Student: What chemical problem does this site on a bacterial methylated-DNA--[protein]-cysteine S-methyltransferase pose for a nanobody?

The target sequence is: MDREQFYREIYDIVRAIPPGRVATYGQIASLAGRPLCSRMVGQALHRAPASSRLPCHRVVNSQGRTVPAWPEQKILLENEDVAFRSNGHVDMRRSRWNPETE

The starting nanobody is: QLQLQESGPGLVKPSETLSLTCTVSGGSVREEGYYWSWIRQPPGKGLEWIGHIDYSGSTKYNPSLENRVTISVDTSKNQFSLKLSSVTAADTAVYYCARGKPFGGYHGPIDYRGQGTLVTVSS

The two are predicted to dock like this:
Amino acid sequence: MDREQFYREIYDIVRAIPPGRVATYGQIASLAGRPLCSRMVGQALHRAPASSRLPCHRVVNSQGRTVPAWPEQKILLENEDVAFRSNGHVDMRRSRWNPETE
Amino acid sequence: QLQLQESGPGLVKPSETLSLTCTVSGGSVREEGYYWSWIRQPPGKGLEWIGHIDYSGSTKYNPSLENRVTISVDTSKNQFSLKLSSVTAADTAVYYCARGKPFGGYHGPIDYRGQGTLVTVSS
């Protein structure tokens, strides 16, 4: 699988995350066929064309942490009724996307 | 090298309008694809996004503040500005101007930020 095909898989997966749900970088890497390449997910999202308009705010780390330099991300998730724990992380038990049932 | 510099009064009276300007050097507020943002950090708290304006003049604001916020750009001076009306003590914070970079083709994380300026709302 070349890099362009892997990036297209990542974009398709991110586009499919429903409003009110989140996915992790590692989850997206696994769904795209390269479970050990979670950092490449972030790279792909930074390189996405402007016309893509992907719901990248729905991507968090394994602990539900949003990107620190992106304070708008939490607001976008709260507008979709994503709950946050007192430590500032997404409540992953309630909001993690399960593509097998959703 | 891109640099962002906040300027404006450090003291604002309650009920008045907080007004700040960000001067951009080493880059252009007209550069396509980037977002020019205001964020703030109240004492002892995390960063709060205020809003942004893009190269075309399109704005987006934090819903909790949107009734009181105006962000504008002056391309001839390579500046963008924040006005926050009807301030209270809760608006005391360090204010930063910043450039946001696209993420997934959408406005995303900050890649450059000014040093910040403290604005105190006090009688």

Tutor: The site spans loops and helices where nonpolar side chains lie among charged groups and exposed backbone. A binder has to cover the greasy parts while finding partners for any polar groups it takes out of water. Every structure here is modelled, and every verdict on binding is a prediction, not a measurement. Numbering runs sequentially along each chain, with no antibody scheme.

Student: Is the proline 109 to arginine variant a stronger binder than its parent, the starting design?

Tutor: No, it is predicted to be far weaker, so the parent stays. Pro109, in the binder's CDR3 loop, rests against target Val67, Ala69 and Trp70. Arginine gives no reliable pose, and a long, charged chain may be a poor match for that nonpolar patch.

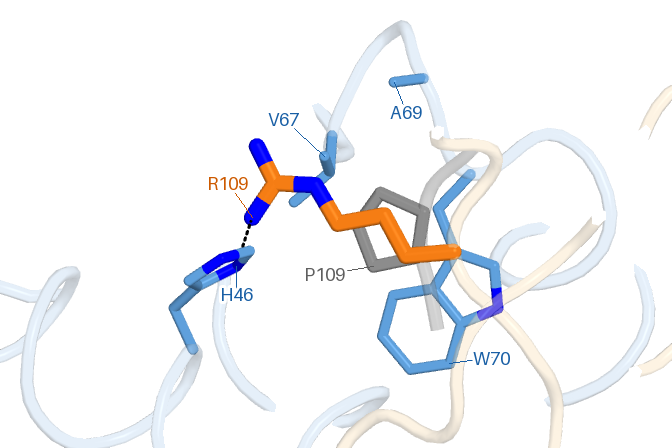
Proline 109 to arginine, with the old side chain gray, the new one orange, and target His46, Val67, Ala69 and Trp70 blue. These views use one predicted model apiece and draw its polar contacts as dashes; only those that persist from model to model count as bonds in the text.

Student: Does proline 102 to isoleucine improve binding?

Tutor: Yes, the predicted improvement is large, and this becomes the parent. The CDR3 residue itself does little at the interface: proline grazes target His46, and isoleucine grazes Ala50. But the pose shifts. Binder framework residues Ile39 and Leu47 now meet target Pro71 and Ala69 respectively, and binder His52 hydrogen-bonds to target Glu72, while binder Phe103 leaves target Leu45, His46 and Trp70. Removing proline's backbone constraint may let the nanobody settle differently.

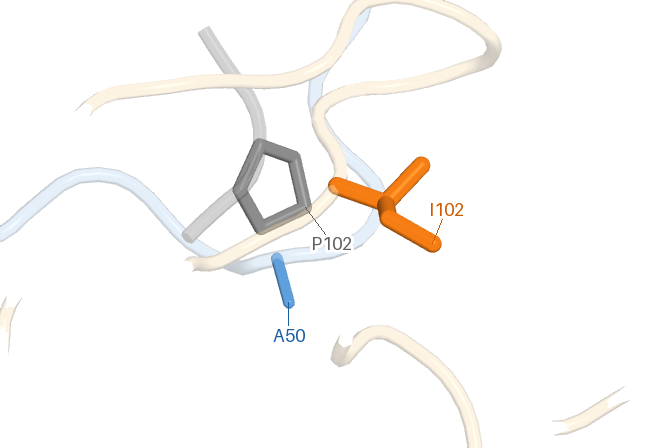
Proline 102 to isoleucine near target Ala50, with the old binder laid onto the new pose.

Student: Does tyrosine 106 to leucine favour or disfavour binding?

Tutor: It strongly disfavours predicted binding. In the parent, this CDR3 tyrosine lies against target Arg53, Leu54, Pro55 and His57. Leucine loses His57 while keeping the others, which suggests that a branched aliphatic chain cannot stand in for the ring's reach and flat face.

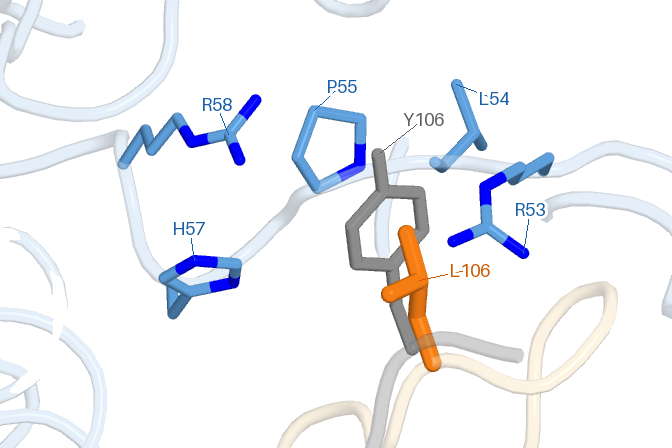
Tyrosine 106 to leucine beside target Arg53, Leu54, Pro55 and His57.

Student: What happens to affinity with proline 109 to methionine?

Tutor: Computed affinity falls sharply. In this parent, binder Pro109 sits against target Cys56 and Trp70; methionine keeps Trp70 but trades Cys56 for Leu45. Binder Lys101 also moves its hydrogen bond from the backbone of target His46 to that of Ala48. Since arginine fares badly too, proline's compact, rigid ring is probably what suits this position.

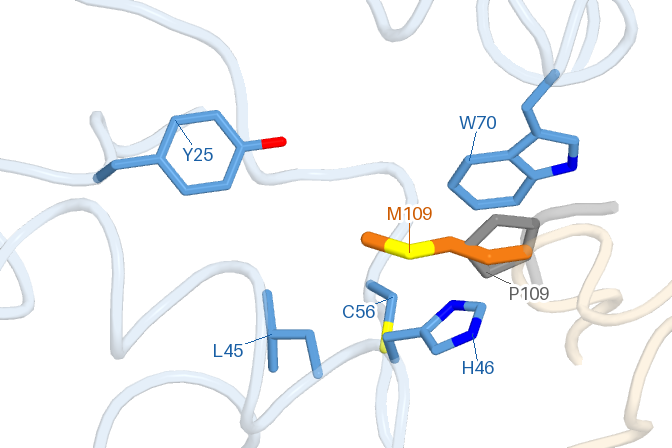
Proline 109 to methionine among target Leu45, His46, Cys56 and Trp70.

Student: Is the glycine 104 to aspartate variant a stronger binder than the parent?

Tutor: No, it is predicted to be about equivalent, and glycine stays. This CDR3 position keeps its backbone hydrogen bond to the backbone of target Ser52. Aspartate adds contact with target Arg53, but despite the opposite charges, no salt bridge appears.

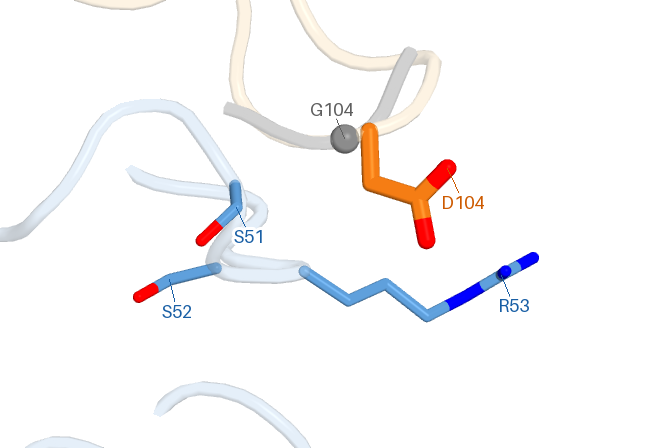
Glycine 104 to aspartate beside target Ser51, Ser52 and Arg53.

Student: Does phenylalanine 103 to tryptophan represent an improvement?

Tutor: No, a large predicted regression. Phe103, in CDR3, nestles among target Ala48, Pro49, Leu54 and Cys56, and its backbone hydrogen-bonds to that of Leu54. The tryptophan variant cannot be placed with confidence. Its larger ring may not fit, though there are no contacts to confirm that.

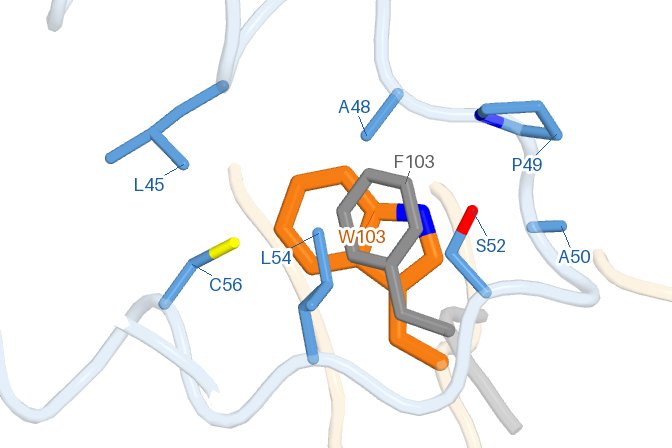
Phenylalanine 103 to tryptophan among target Ala48, Pro49, Leu54 and Cys56.

Student: Is tyrosine 106 to arginine favourable or unfavourable for binding?

Tutor: Highly unfavourable, by prediction. The tyrosine's packing along the target loop gives way to an uncertain pose. Arginine has length but no aromatic ring, and it could bring a positive charge close to target Arg53.

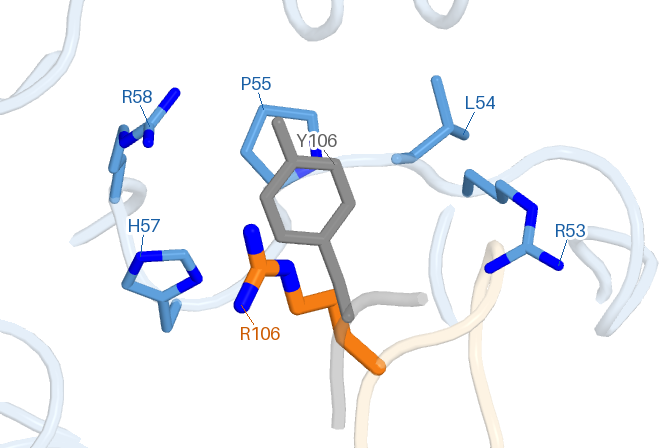
Tyrosine 106 to arginine beside target Arg53, Leu54, Pro55, His57 and Arg58.

Student: How does affinity respond to glycine 104 to histidine?

Tutor: Predicted affinity falls. Histidine leans on target Arg53, and binder Lys101 gains a hydrogen bond to the backbone of target Ala48, but the backbone bond to target Ser52 is gone. Aspartate keeps that bond and breaks even, so losing it is a likelier cause than simply having a side chain.

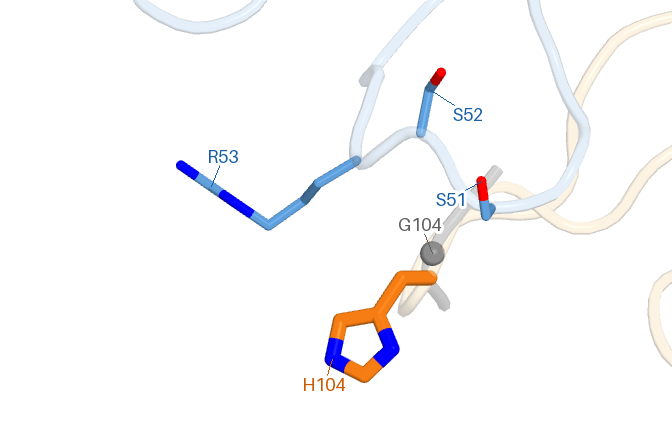
Glycine 104 to histidine beside target Ser51, Ser52 and Arg53.

Student: Does phenylalanine 103 to arginine make a stronger binder?

Tutor: No, a much weaker one in the model. Arginine still touches target Ala48, Leu54 and Cys56 and adds hydrogen bonds to the backbone of Leu45 and His46. However, the Pro49 contact and the backbone bond to Leu54 disappear, and binder Lys101 loses its bond to target His46. The new polar contacts apparently cannot repay those losses.

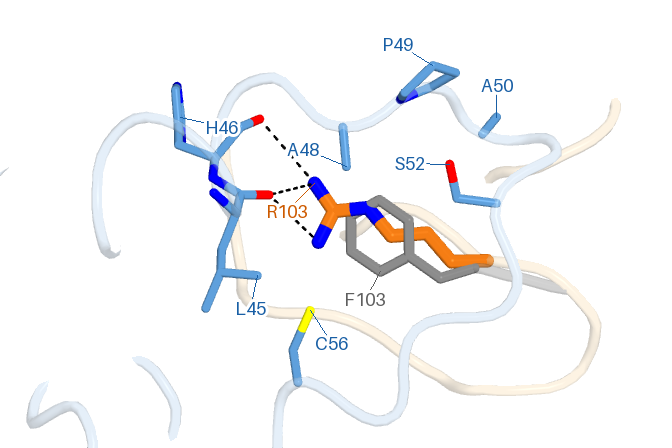
Phenylalanine 103 to arginine among target Leu45, His46, Ala48, Pro49 and Cys56.

Student: Is tyrosine 106 to serine an improvement in binding?

Tutor: No, a severe predicted regression, with no trustworthy pose. Serine retains a hydroxyl but presumably offers too little surface to replace the ring against target Arg53, Leu54, Pro55 and His57.

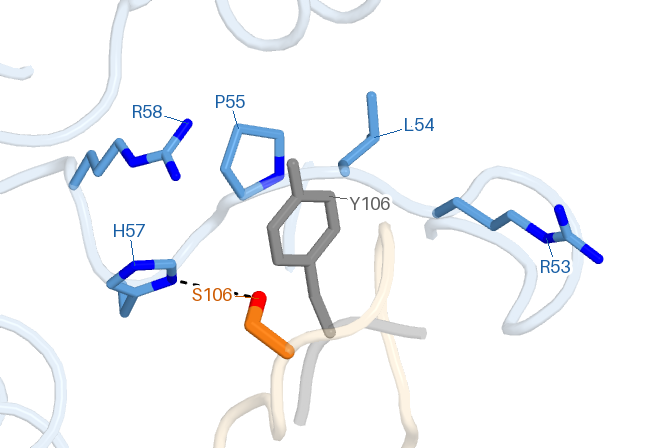
Tyrosine 106 to serine beside target Arg53, Leu54, Pro55 and His57.

Student: Does histidine 52 to lysine favour or disfavour binding?

Tutor: It favours predicted binding, and joins Ile102 in the new parent. Binder His52, in CDR2, hydrogen-bonds to target Glu72. Lysine lies against that glutamate and forms a salt bridge with it. Histidine is mostly uncharged at neutral pH, so lysine's dependable positive charge plausibly makes it the better partner.

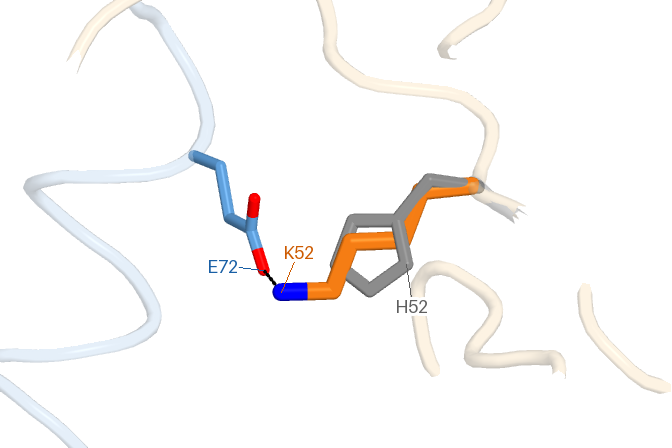
Histidine 52 to lysine beside target Glu72.

Student: On this parent, what does phenylalanine 103 to arginine do to affinity?

Tutor: Modelled affinity falls. Arginine hydrogen-bonds to the backbone of target Leu45, His46 and Ala48 and rests against Ala48 and Ala50, but gives up the ring's contacts with Pro49, Leu54 and Cys56. Binder Lys101 again loses its bond to target His46. As in the earlier round, well-fitted nonpolar packing seems worth more here than added hydrogen bonds.

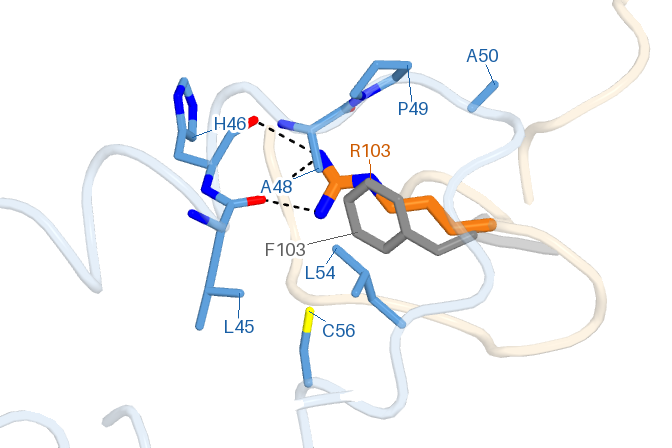
Phenylalanine 103 to arginine among target Leu45, His46, Ala48, Pro49 and Ala50.

Student: Is the tyrosine 106 to valine variant stronger than the parent?

Tutor: No, it is expected to bind far more weakly. Valine loses target Arg53 and only brushes Leu54, Pro55 and His57. It seems too short to cover the surface that tyrosine spans.

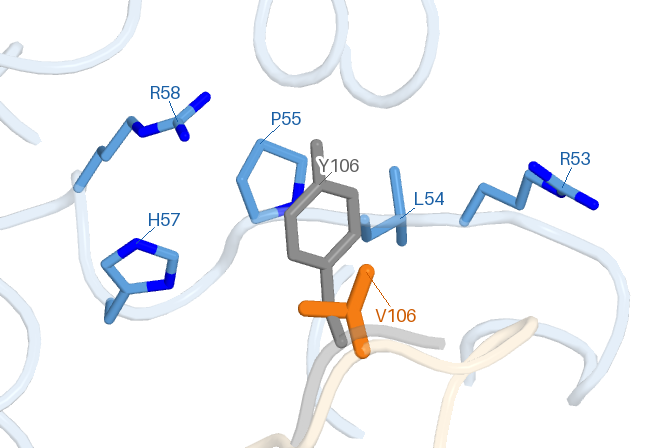
Tyrosine 106 to valine beside target Arg53, Leu54, Pro55 and His57.

Student: Does tyrosine 35 to asparagine improve binding?

Tutor: No, this round brings a large predicted regression. Tyr35, in CDR1, hydrogen-bonds to target Trp70, whereas asparagine makes no lasting target contact, probably for lack of reach. Binder Phe103 picks up target Ala50, but binder Tyr106 loses target His57.

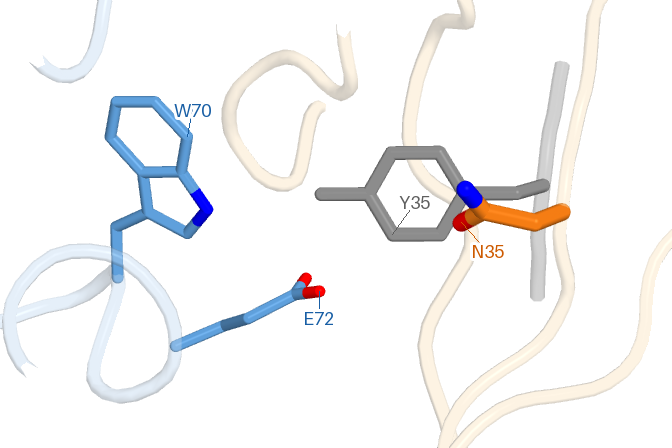
Tyrosine 35 to asparagine near target Trp70 and Glu72.

Student: With binder Lys52 in place, does tyrosine 106 to arginine favour or disfavour binding?

Tutor: It again strongly disfavours predicted binding, and no dependable pose emerges. The change in CDR2 does not appear to compensate for taking the ring off the target loop.

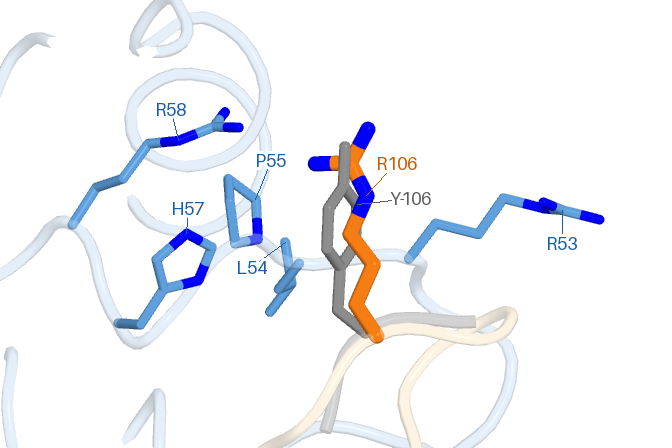
Tyrosine 106 to arginine beside target Arg53, Leu54, Pro55, His57 and Arg58.

Student: What happens to affinity with glycine 108 to tyrosine?

Tutor: Computed affinity drops steeply. Gly108, in CDR3, hydrogen-bonds through its backbone to target Trp70. The tyrosine variant has no convincing pose, so the cause is uncertain; the ring may crowd the interface or disturb a bend that glycine allows.

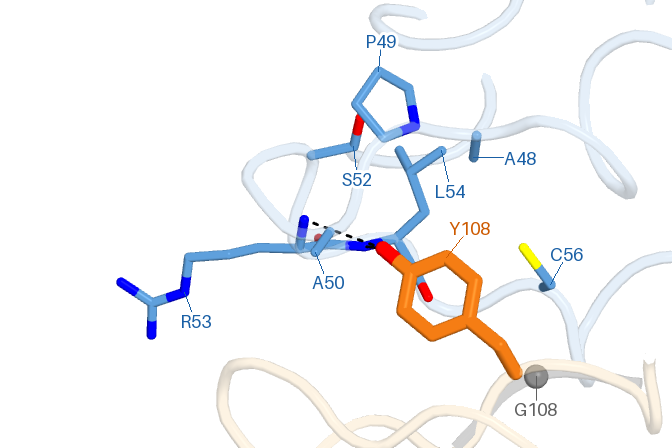
Glycine 108 to tyrosine with target Ala48, Pro49, Arg53, Leu54 and Cys56.

Student: Which design ranks best overall?

Tutor: The one carrying proline 102 to isoleucine and histidine 52 to lysine. It is predicted to bind far better than the start, with a confidently modelled interface.

Its sequence is: QLQLQESGPGLVKPSETLSLTCTVSGGSVREEGYYWSWIRQPPGKGLEWIGKIDYSGSTKYNPSLENRVTISVDTSKNQFSLKLSSVTAADTAVYYCARGKIFGGYHGPIDYRGQGTLVTVSS

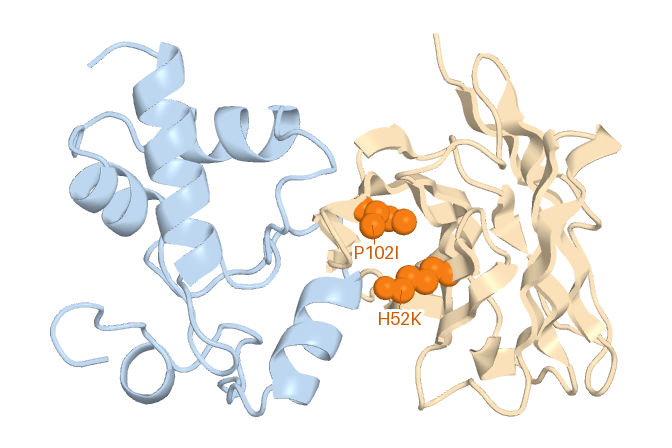
The whole final complex, target pale blue and binder pale orange, with the binder's changed side chains Lys52 and Ile102 as orange spheres.

Student: So what does this target want from a binder?

Tutor: The predictions favour a closely fitted CDR3: phenylalanine at 103 against target Ala48, Pro49, Leu54 and Cys56, tyrosine at 106 across Arg53, Leu54, Pro55 and His57, and compact proline at 109 against Cys56 and Trp70. Glycines at binder 104 and 108 supply backbone hydrogen bonds, to target Ala50 and Trp70 in the final model. Isoleucine is preferred to proline at 102, apparently for the pose it permits.

Outside CDR3, they favour tyrosine at binder 35 to hydrogen-bond with target Trp70, and a positive charge at binder 52 for target Glu72. Binder framework residues Ile39, Leu47 and Trp49 add nonpolar packing around target Pro71, though no round tests them. The predictions argue against arginine at 103, 106 or 109, against smaller side chains at 35 or 106, and against bulky replacements at 103, 104, 108 or 109.